# Reading a nanobody interface with a response regulator receiver protein

The target is a response regulator receiver protein from Cytophagales, possibly one domain of a longer chain. The site is mostly helical, with an adjoining loop, and the binder is a 117-residue nanobody, numbered sequentially along its chain.

Target sequence: MADDTRSIWLVDDDEDDLHLIQAAFFRAAPDLAIKALQDGDEVLAQLLSSPELPSLIMLDLNMTRTGGFQVLEAVRSDERYRQLPIVVLTTSTNPADQSRSKSLGASDFYSKPDHFDALTQLCKQLVRHWLSKQVD

Starting nanobody: QVQLQESGGGLVQAGGSLRLSCKASGILSLFQLMTWYRQAPGKERELVALIFLDGGTYTVDSVKGRFTISRDNVQNTVYLEMNNLKPEDTAVYYCNAQRRGLGREYWGQGTQVTVSS

The two are predicted to dock like this:
Amino acid sequence: MADDTRSIWLVDDDEDDLHLIQAAFFRAAPDLAIKALQDGDEVLAQLLSSPELPSLIMLDLNMTRTGGFQVLEAVRSDERYRQLPIVVLTTSTNPADQSRSKSLGASDFYSKPDHFDALTQLCKQLVRHWLSKQVD
Amino acid sequence: QVQLQESGGGLVQAGGSLRLSCKASGILSLFQLMTWYRQAPGKERELVALIFLDGGTYTVDSVKGRFTISRDNVQNTVYLEMNNLKPEDTAVYYCNAQRRGLGREYWGQGTQVTVSS
């Protein structure tokens, strides 16, 4: 029925990071549909135009045009997306960024791991937590 | 069943070049992600470079600008062009292929690259 709608969106303006994170998620869940957005401005427009919601948005904070806090605030201001899982994955290790993300409605917050194997393990945890299929 | 065979390794002096090949026994365009890893003696296996079916690539910082990954889906081969080789590049290099769907991935047996000073 709708059992293969598992998808994530990766929002990050760094093309190298997008390729690396995409590869890590692909290794964690090779049946996963992944959409990469390099511009935070596109997130709400893409949500409004998409026939189905992603299961998870991975959001970077430090983007040049529209930062992750602005994206988070904009998406959470729309009742349709109040429950949409949004996990921050960013280079920031600043506790203030973590606190601000939570106050704006982020579902969780992680600093980007510095090794591919660590990133892949994080992606496996995220898939297990947010994208697990219901077992009947 | 798909098998991957690496070739092109060997002994080279620092500053030299090698081209590694990873030949698949099946249709390479079925594999969304092709990856080169390496493992030096006593160290953990590490990512070197990866390439998606659509051509997107990533190369780790330690070899960026020196190594280039490419794929030829007609010849069912993935390449790693290695230039300006350094002794720290000495390792066994492994090719990995992963397709969409039920998590099938394949590993080659590896090819030794030795860079002498």

The site's helices supply Asp16, His19, Leu20, Gln22, Ala23, Phe26, Arg27 and Phe116, and its loop supplies Pro30 and Asp31. Every structure and binding effect here is a computational prediction, not a measurement. Each mutant carries one binder mutation and is compared with the parent sequence, the best design up to that point.

## The helix from His19 to Arg27

We begin with p.Glu105His in CDR3, where the glutamate forms a salt bridge with the target's Arg27. What happens to predicted binding is that it falls sharply, so the parent sequence stays. The mutant has no reliable bound pose to inspect. Histidine is usually uncharged, so losing the charge pair is the likely cause.

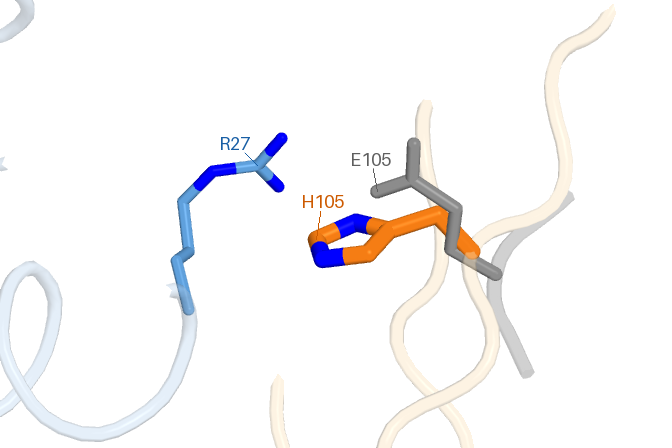
The p.Glu105His mutant is overlaid on the parent's pose near Arg27, with the old side chain gray, the new one orange and target residues blue. Dashes in these pictures mark polar contacts in a single prediction; the text follows the consensus of the predictions, so the two can differ.

In CDR2, Phe52 rests against the target's His19, Gln22 and Ala23. With p.Phe52Leu installed, the nanobody is predicted to be a far inferior binder, and the mutation is set aside. Again the pose is uncertain. Leucine is smaller and lacks the aromatic ring, but there are no dependable contacts to show whether that matters.

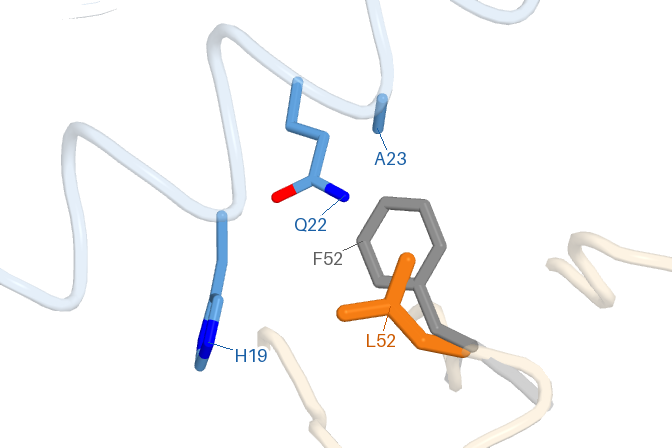
The p.Phe52Leu mutant is overlaid on the parent's pose beside target His19, Gln22 and Ala23.

## Around Phe26 and Arg27

The binder is next altered by p.Gln98Met, at a CDR3 glutamine that touches the target's Phe26 and Arg27 and hydrogen-bonds to the latter. Its predicted grip is tightened, and this mutant becomes the parent sequence. Methionine keeps both packing contacts but gives up the hydrogen bond. A flexible, nonpolar chain probably suits the phenyl ring and arginine's hydrocarbon stem better than an amide does.

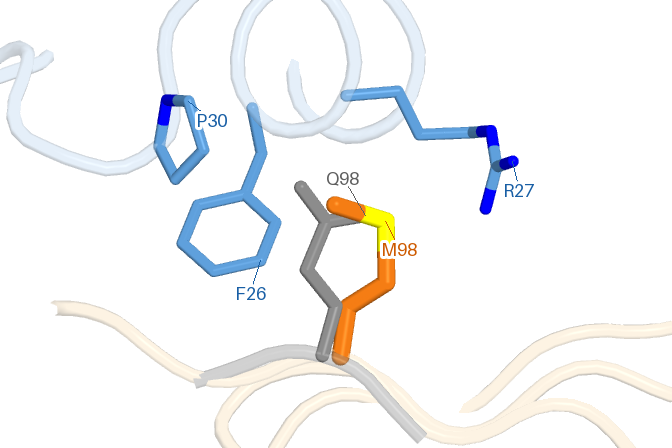
The p.Gln98Met mutation is shown with target Phe26, Arg27 and Pro30.

The same exchange in CDR1, p.Gln32Met, replaces another glutamine lying against the target's Phe26. Predicted binding stays put, as does the parent sequence. Methionine still meets Phe26, and the binder's Gly101 gains a backbone hydrogen bond to the target's Pro30. This position seems indifferent to the swap, so a substitution's value depends on where it sits.

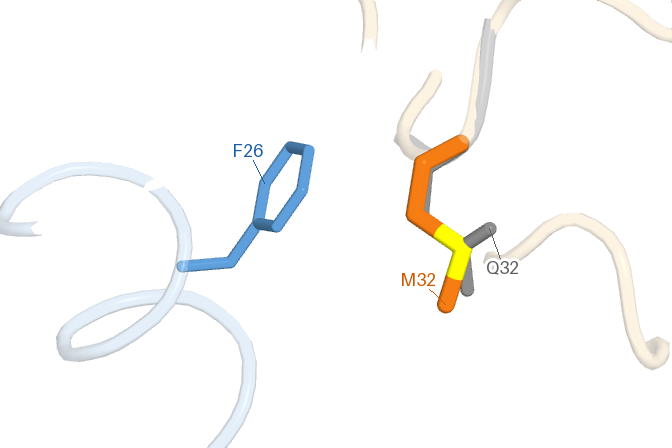
The p.Gln32Met mutation is shown with target Phe26.

Asn96, at the base of CDR3, hydrogen-bonds to the target's Arg27. With p.Asn96Tyr in place, the model gives a much poorer binder, which is dropped. Tyrosine only grazes Arg27, suggesting that its large ring fits badly where the short amide sat. The binder's Tyr37 now hydrogen-bonds to Arg27 and the Gly101 bond to the target's Pro30 appears again, but they evidently do not compensate.

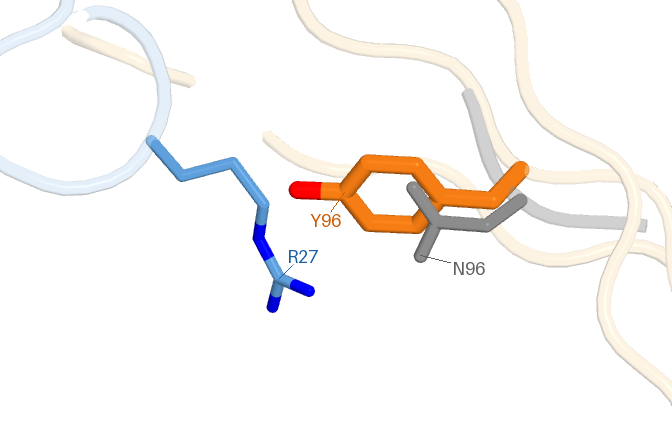
The p.Asn96Tyr mutation is shown with target Arg27.

The mutation p.Leu33Pro alters a CDR1 leucine that spans the target's Ala23, Phe26 and Arg27. The modelled grip is greatly loosened, and leucine stays. Proline reaches only Phe26, so it probably leaves a gap, and it may also strain the loop. The bond from binder Gly101 to target Pro30 recurs, but having accompanied both neutral and poor outcomes, it is little guide to quality.

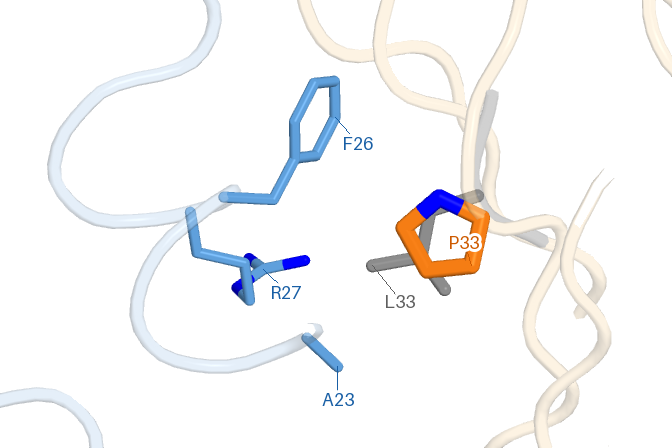
The p.Leu33Pro mutation is shown with target Ala23, Phe26 and Arg27.

## CDR2 and the tip of CDR3

Now p.Phe52Leu is made in the parent sequence carrying Met98, where the phenylalanine still contacts the target's His19, Gln22 and Ala23. Predicted binding goes up, and this double mutant becomes the parent sequence. Leucine keeps all three contacts, and the binder's Leu50 regains a contact with the target's Phe116 seen in the starting design. The smaller side chain may let CDR2 settle more snugly.

The two p.Phe52Leu mutants differ only at position 98, yet their outcomes are opposite. Met98 may steady the complex enough for leucine to help, or the earlier prediction may simply have missed the pose. The contacts do not settle which.

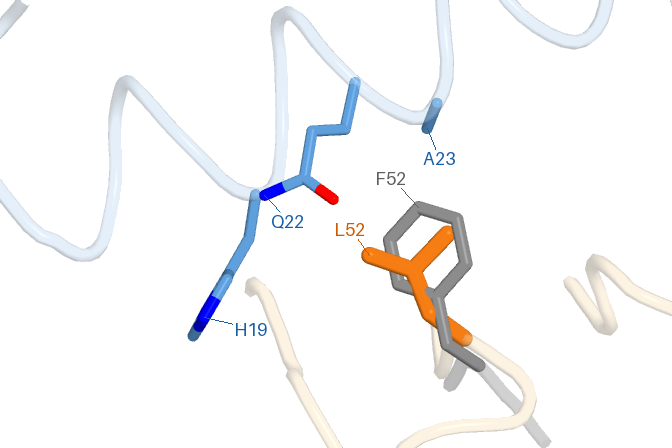
The p.Phe52Leu mutation is shown with target His19, Gln22 and Ala23.

Leu102 in CDR3 has no lasting contact with the target. With p.Leu102Ser installed, the nanobody is expected to be an equivalent binder, and the parent sequence is kept. Serine merely brushes the target's Pro30, so this side chain probably contributes little either way.

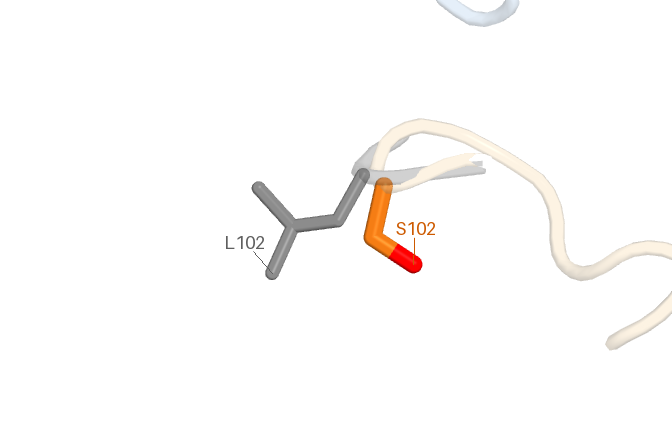
The p.Leu102Ser mutation is shown, with no target residue near enough to draw.

In CDR2, p.Gly56Lys alters a glycine that just skims the target's His19. The computed grip is loosened, so glycine is retained. Lysine lies against His19, while the binder's Leu52 loses its contact there. The long side chain may crowd this corner, or the loop may need glycine's backbone freedom.

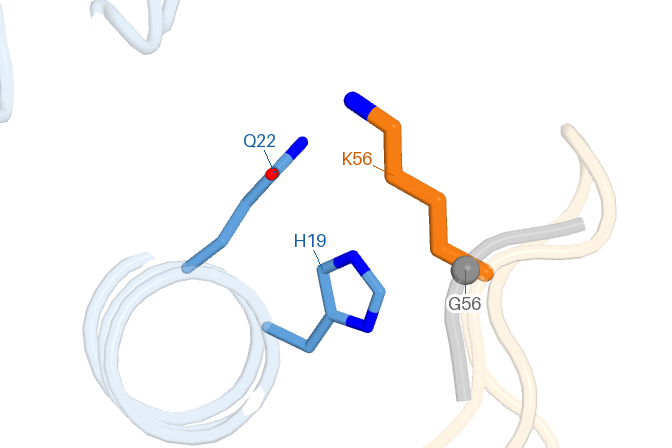
The p.Gly56Lys mutation is shown with target His19 and Gln22.

## Facing Arg27

The mutation p.Glu105Tyr replaces the glutamate paired with the target's Arg27. Predicted binding drops steeply, and the parent sequence stands. No trustworthy pose emerges. Both histidine and tyrosine put a ring in place of the negative charge, which points to the salt bridge as important, although bulk could also contribute.

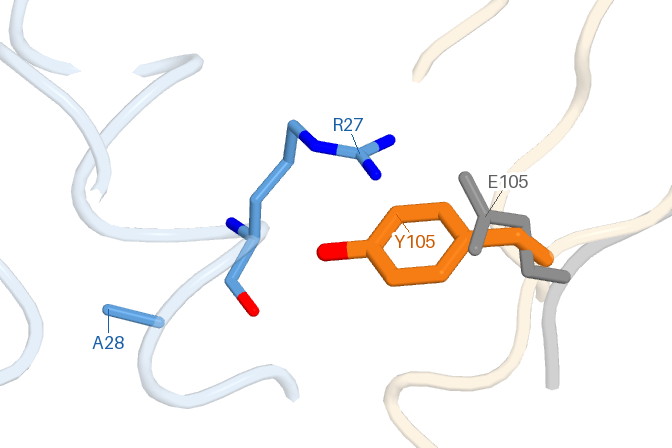
The p.Glu105Tyr mutant is overlaid on the parent's pose near target Arg27 and Ala28.

With p.Leu33Asp replacing the leucine that covers the target's Ala23, Phe26 and Arg27, the prediction is a far weaker binder, and it is not carried forward. Aspartate forms a salt bridge with Arg27, but leucine's packing is gone and the binder's Met98 loses contact with Phe26. Taken with the proline mutant, this suggests that position 33 needs nonpolar bulk, for which an extra charge pair is no substitute.

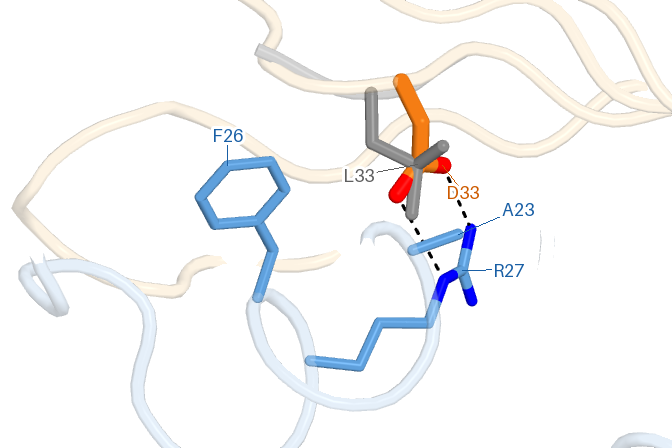
The p.Leu33Asp mutation is shown with target Ala23, Phe26 and Arg27.

## The rim of the interface

The binder is altered by p.Gly103Glu, at a CDR3 glycine in glancing contact with the target's Pro30. Its predicted grip is kept about as it was, and the parent sequence is unchanged. Glutamate settles against Pro30, and the binder's Arg100 hydrogen-bonds to the backbone of the target's Leu32. Such peripheral contacts may be worth little because water competes for the same groups.

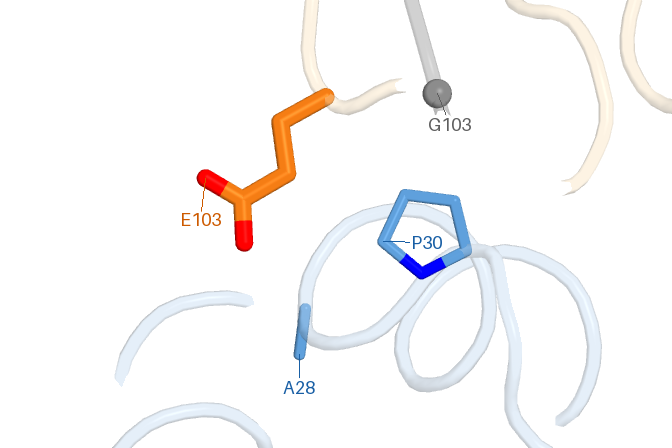
The p.Gly103Glu mutation is shown with target Ala28 and Pro30.

In CDR1, p.Leu30Arg replaces a leucine that makes no persistent target contact. Computed binding holds level, so the mutation is not adopted. Arginine finds no steady partner either, consistent with a position outside the interface.

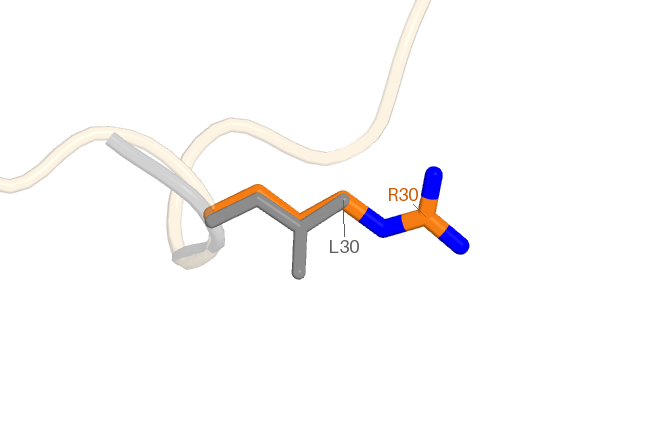
The p.Leu30Arg mutation is shown, with no target residue within drawing range.

## Beside Asp16, His19 and Leu20

Thr57 in CDR2 hydrogen-bonds through its backbone to the target's His19. With p.Thr57Leu installed, the nanobody is predicted to be a comparable binder, and threonine stays. The bond survives, presumably because it does not involve the side chain. The binder's Met98 gains contact with the target's Pro30, while its Leu52 loses His19. That same loss accompanied p.Gly56Lys, so it is unlikely to explain that mutant's decline alone.

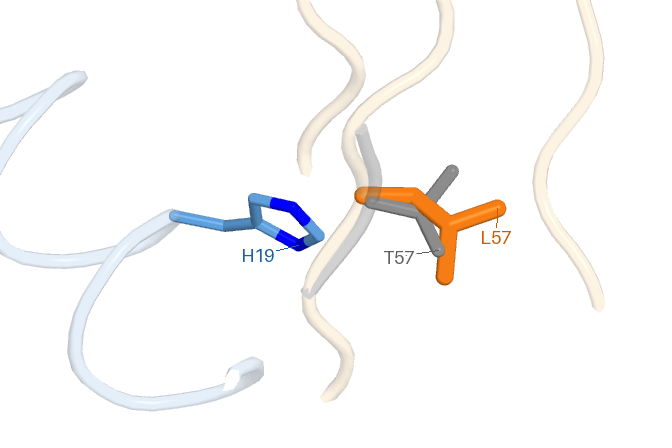
The p.Thr57Leu mutation is shown with target His19.

The mutation p.Tyr58Phe removes the hydroxyl from a CDR2 ring lying against the target's Asp16 and Leu20. The modelled grip is essentially unchanged, as is the parent sequence. Phenylalanine makes both contacts, suggesting that the hydroxyl is dispensable.

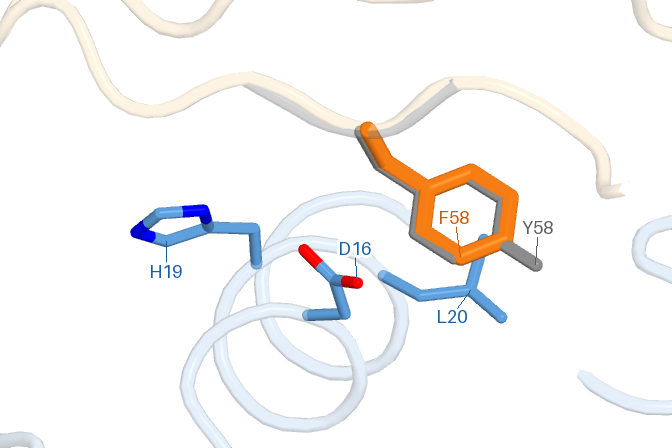
The p.Tyr58Phe mutation is shown with target Asp16, His19 and Leu20.

## The interface as a whole

The best design carries p.Gln98Met and p.Phe52Leu. It is predicted to bind far better than the starting nanobody, with a confidently modelled interface.

Final sequence: QVQLQESGGGLVQAGGSLRLSCKASGILSLFQLMTWYRQAPGKERELVALILLDGGTYTVDSVKGRFTISRDNVQNTVYLEMNNLKPEDTAVYYCNAMRRGLGREYWGQGTQVTVSS

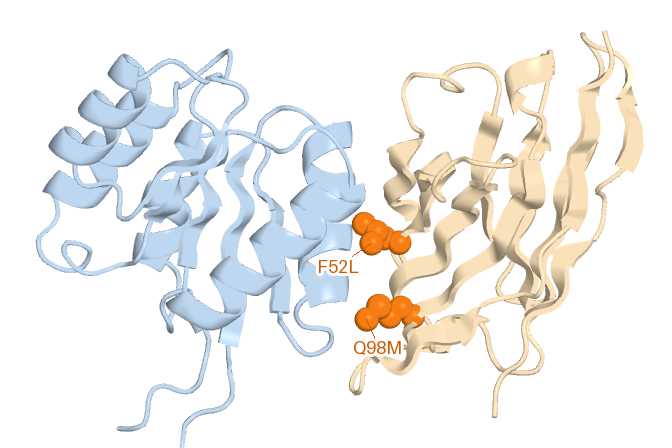
The final complex is shown with the target pale blue, the binder pale orange and the side chains that differ from the start as orange spheres.

The predictions favor nonpolar cover for the target's Ala23, Phe26 and Arg27, supplied by binder Leu33 and Met98, together with an acidic residue at binder position 105 to pair with Arg27. With Met98 present, they prefer leucine to phenylalanine at binder position 52, against the target's His19, Gln22 and Ala23.

Further along, either tyrosine or phenylalanine at binder position 58 serves against the target's Asp16 and Leu20, and the backbone at position 57 bonds to His19. The binder's Leu47 and Leu50 meet the target's Phe116, and its Lys64 pairs with Asp16, though these three positions are untested. Binder positions 30, 32, 57, 102 and 103 each tolerate the one substitution tried, without predicted gain.

The predictions disfavor proline or aspartate at binder position 33, lysine in place of Gly56, a bulky ring in place of Asn96, and aromatic replacements for Glu105. Above all, they favor preserving the packing and charge pairing around the target's Phe26 and Arg27 over adding contacts at the rim.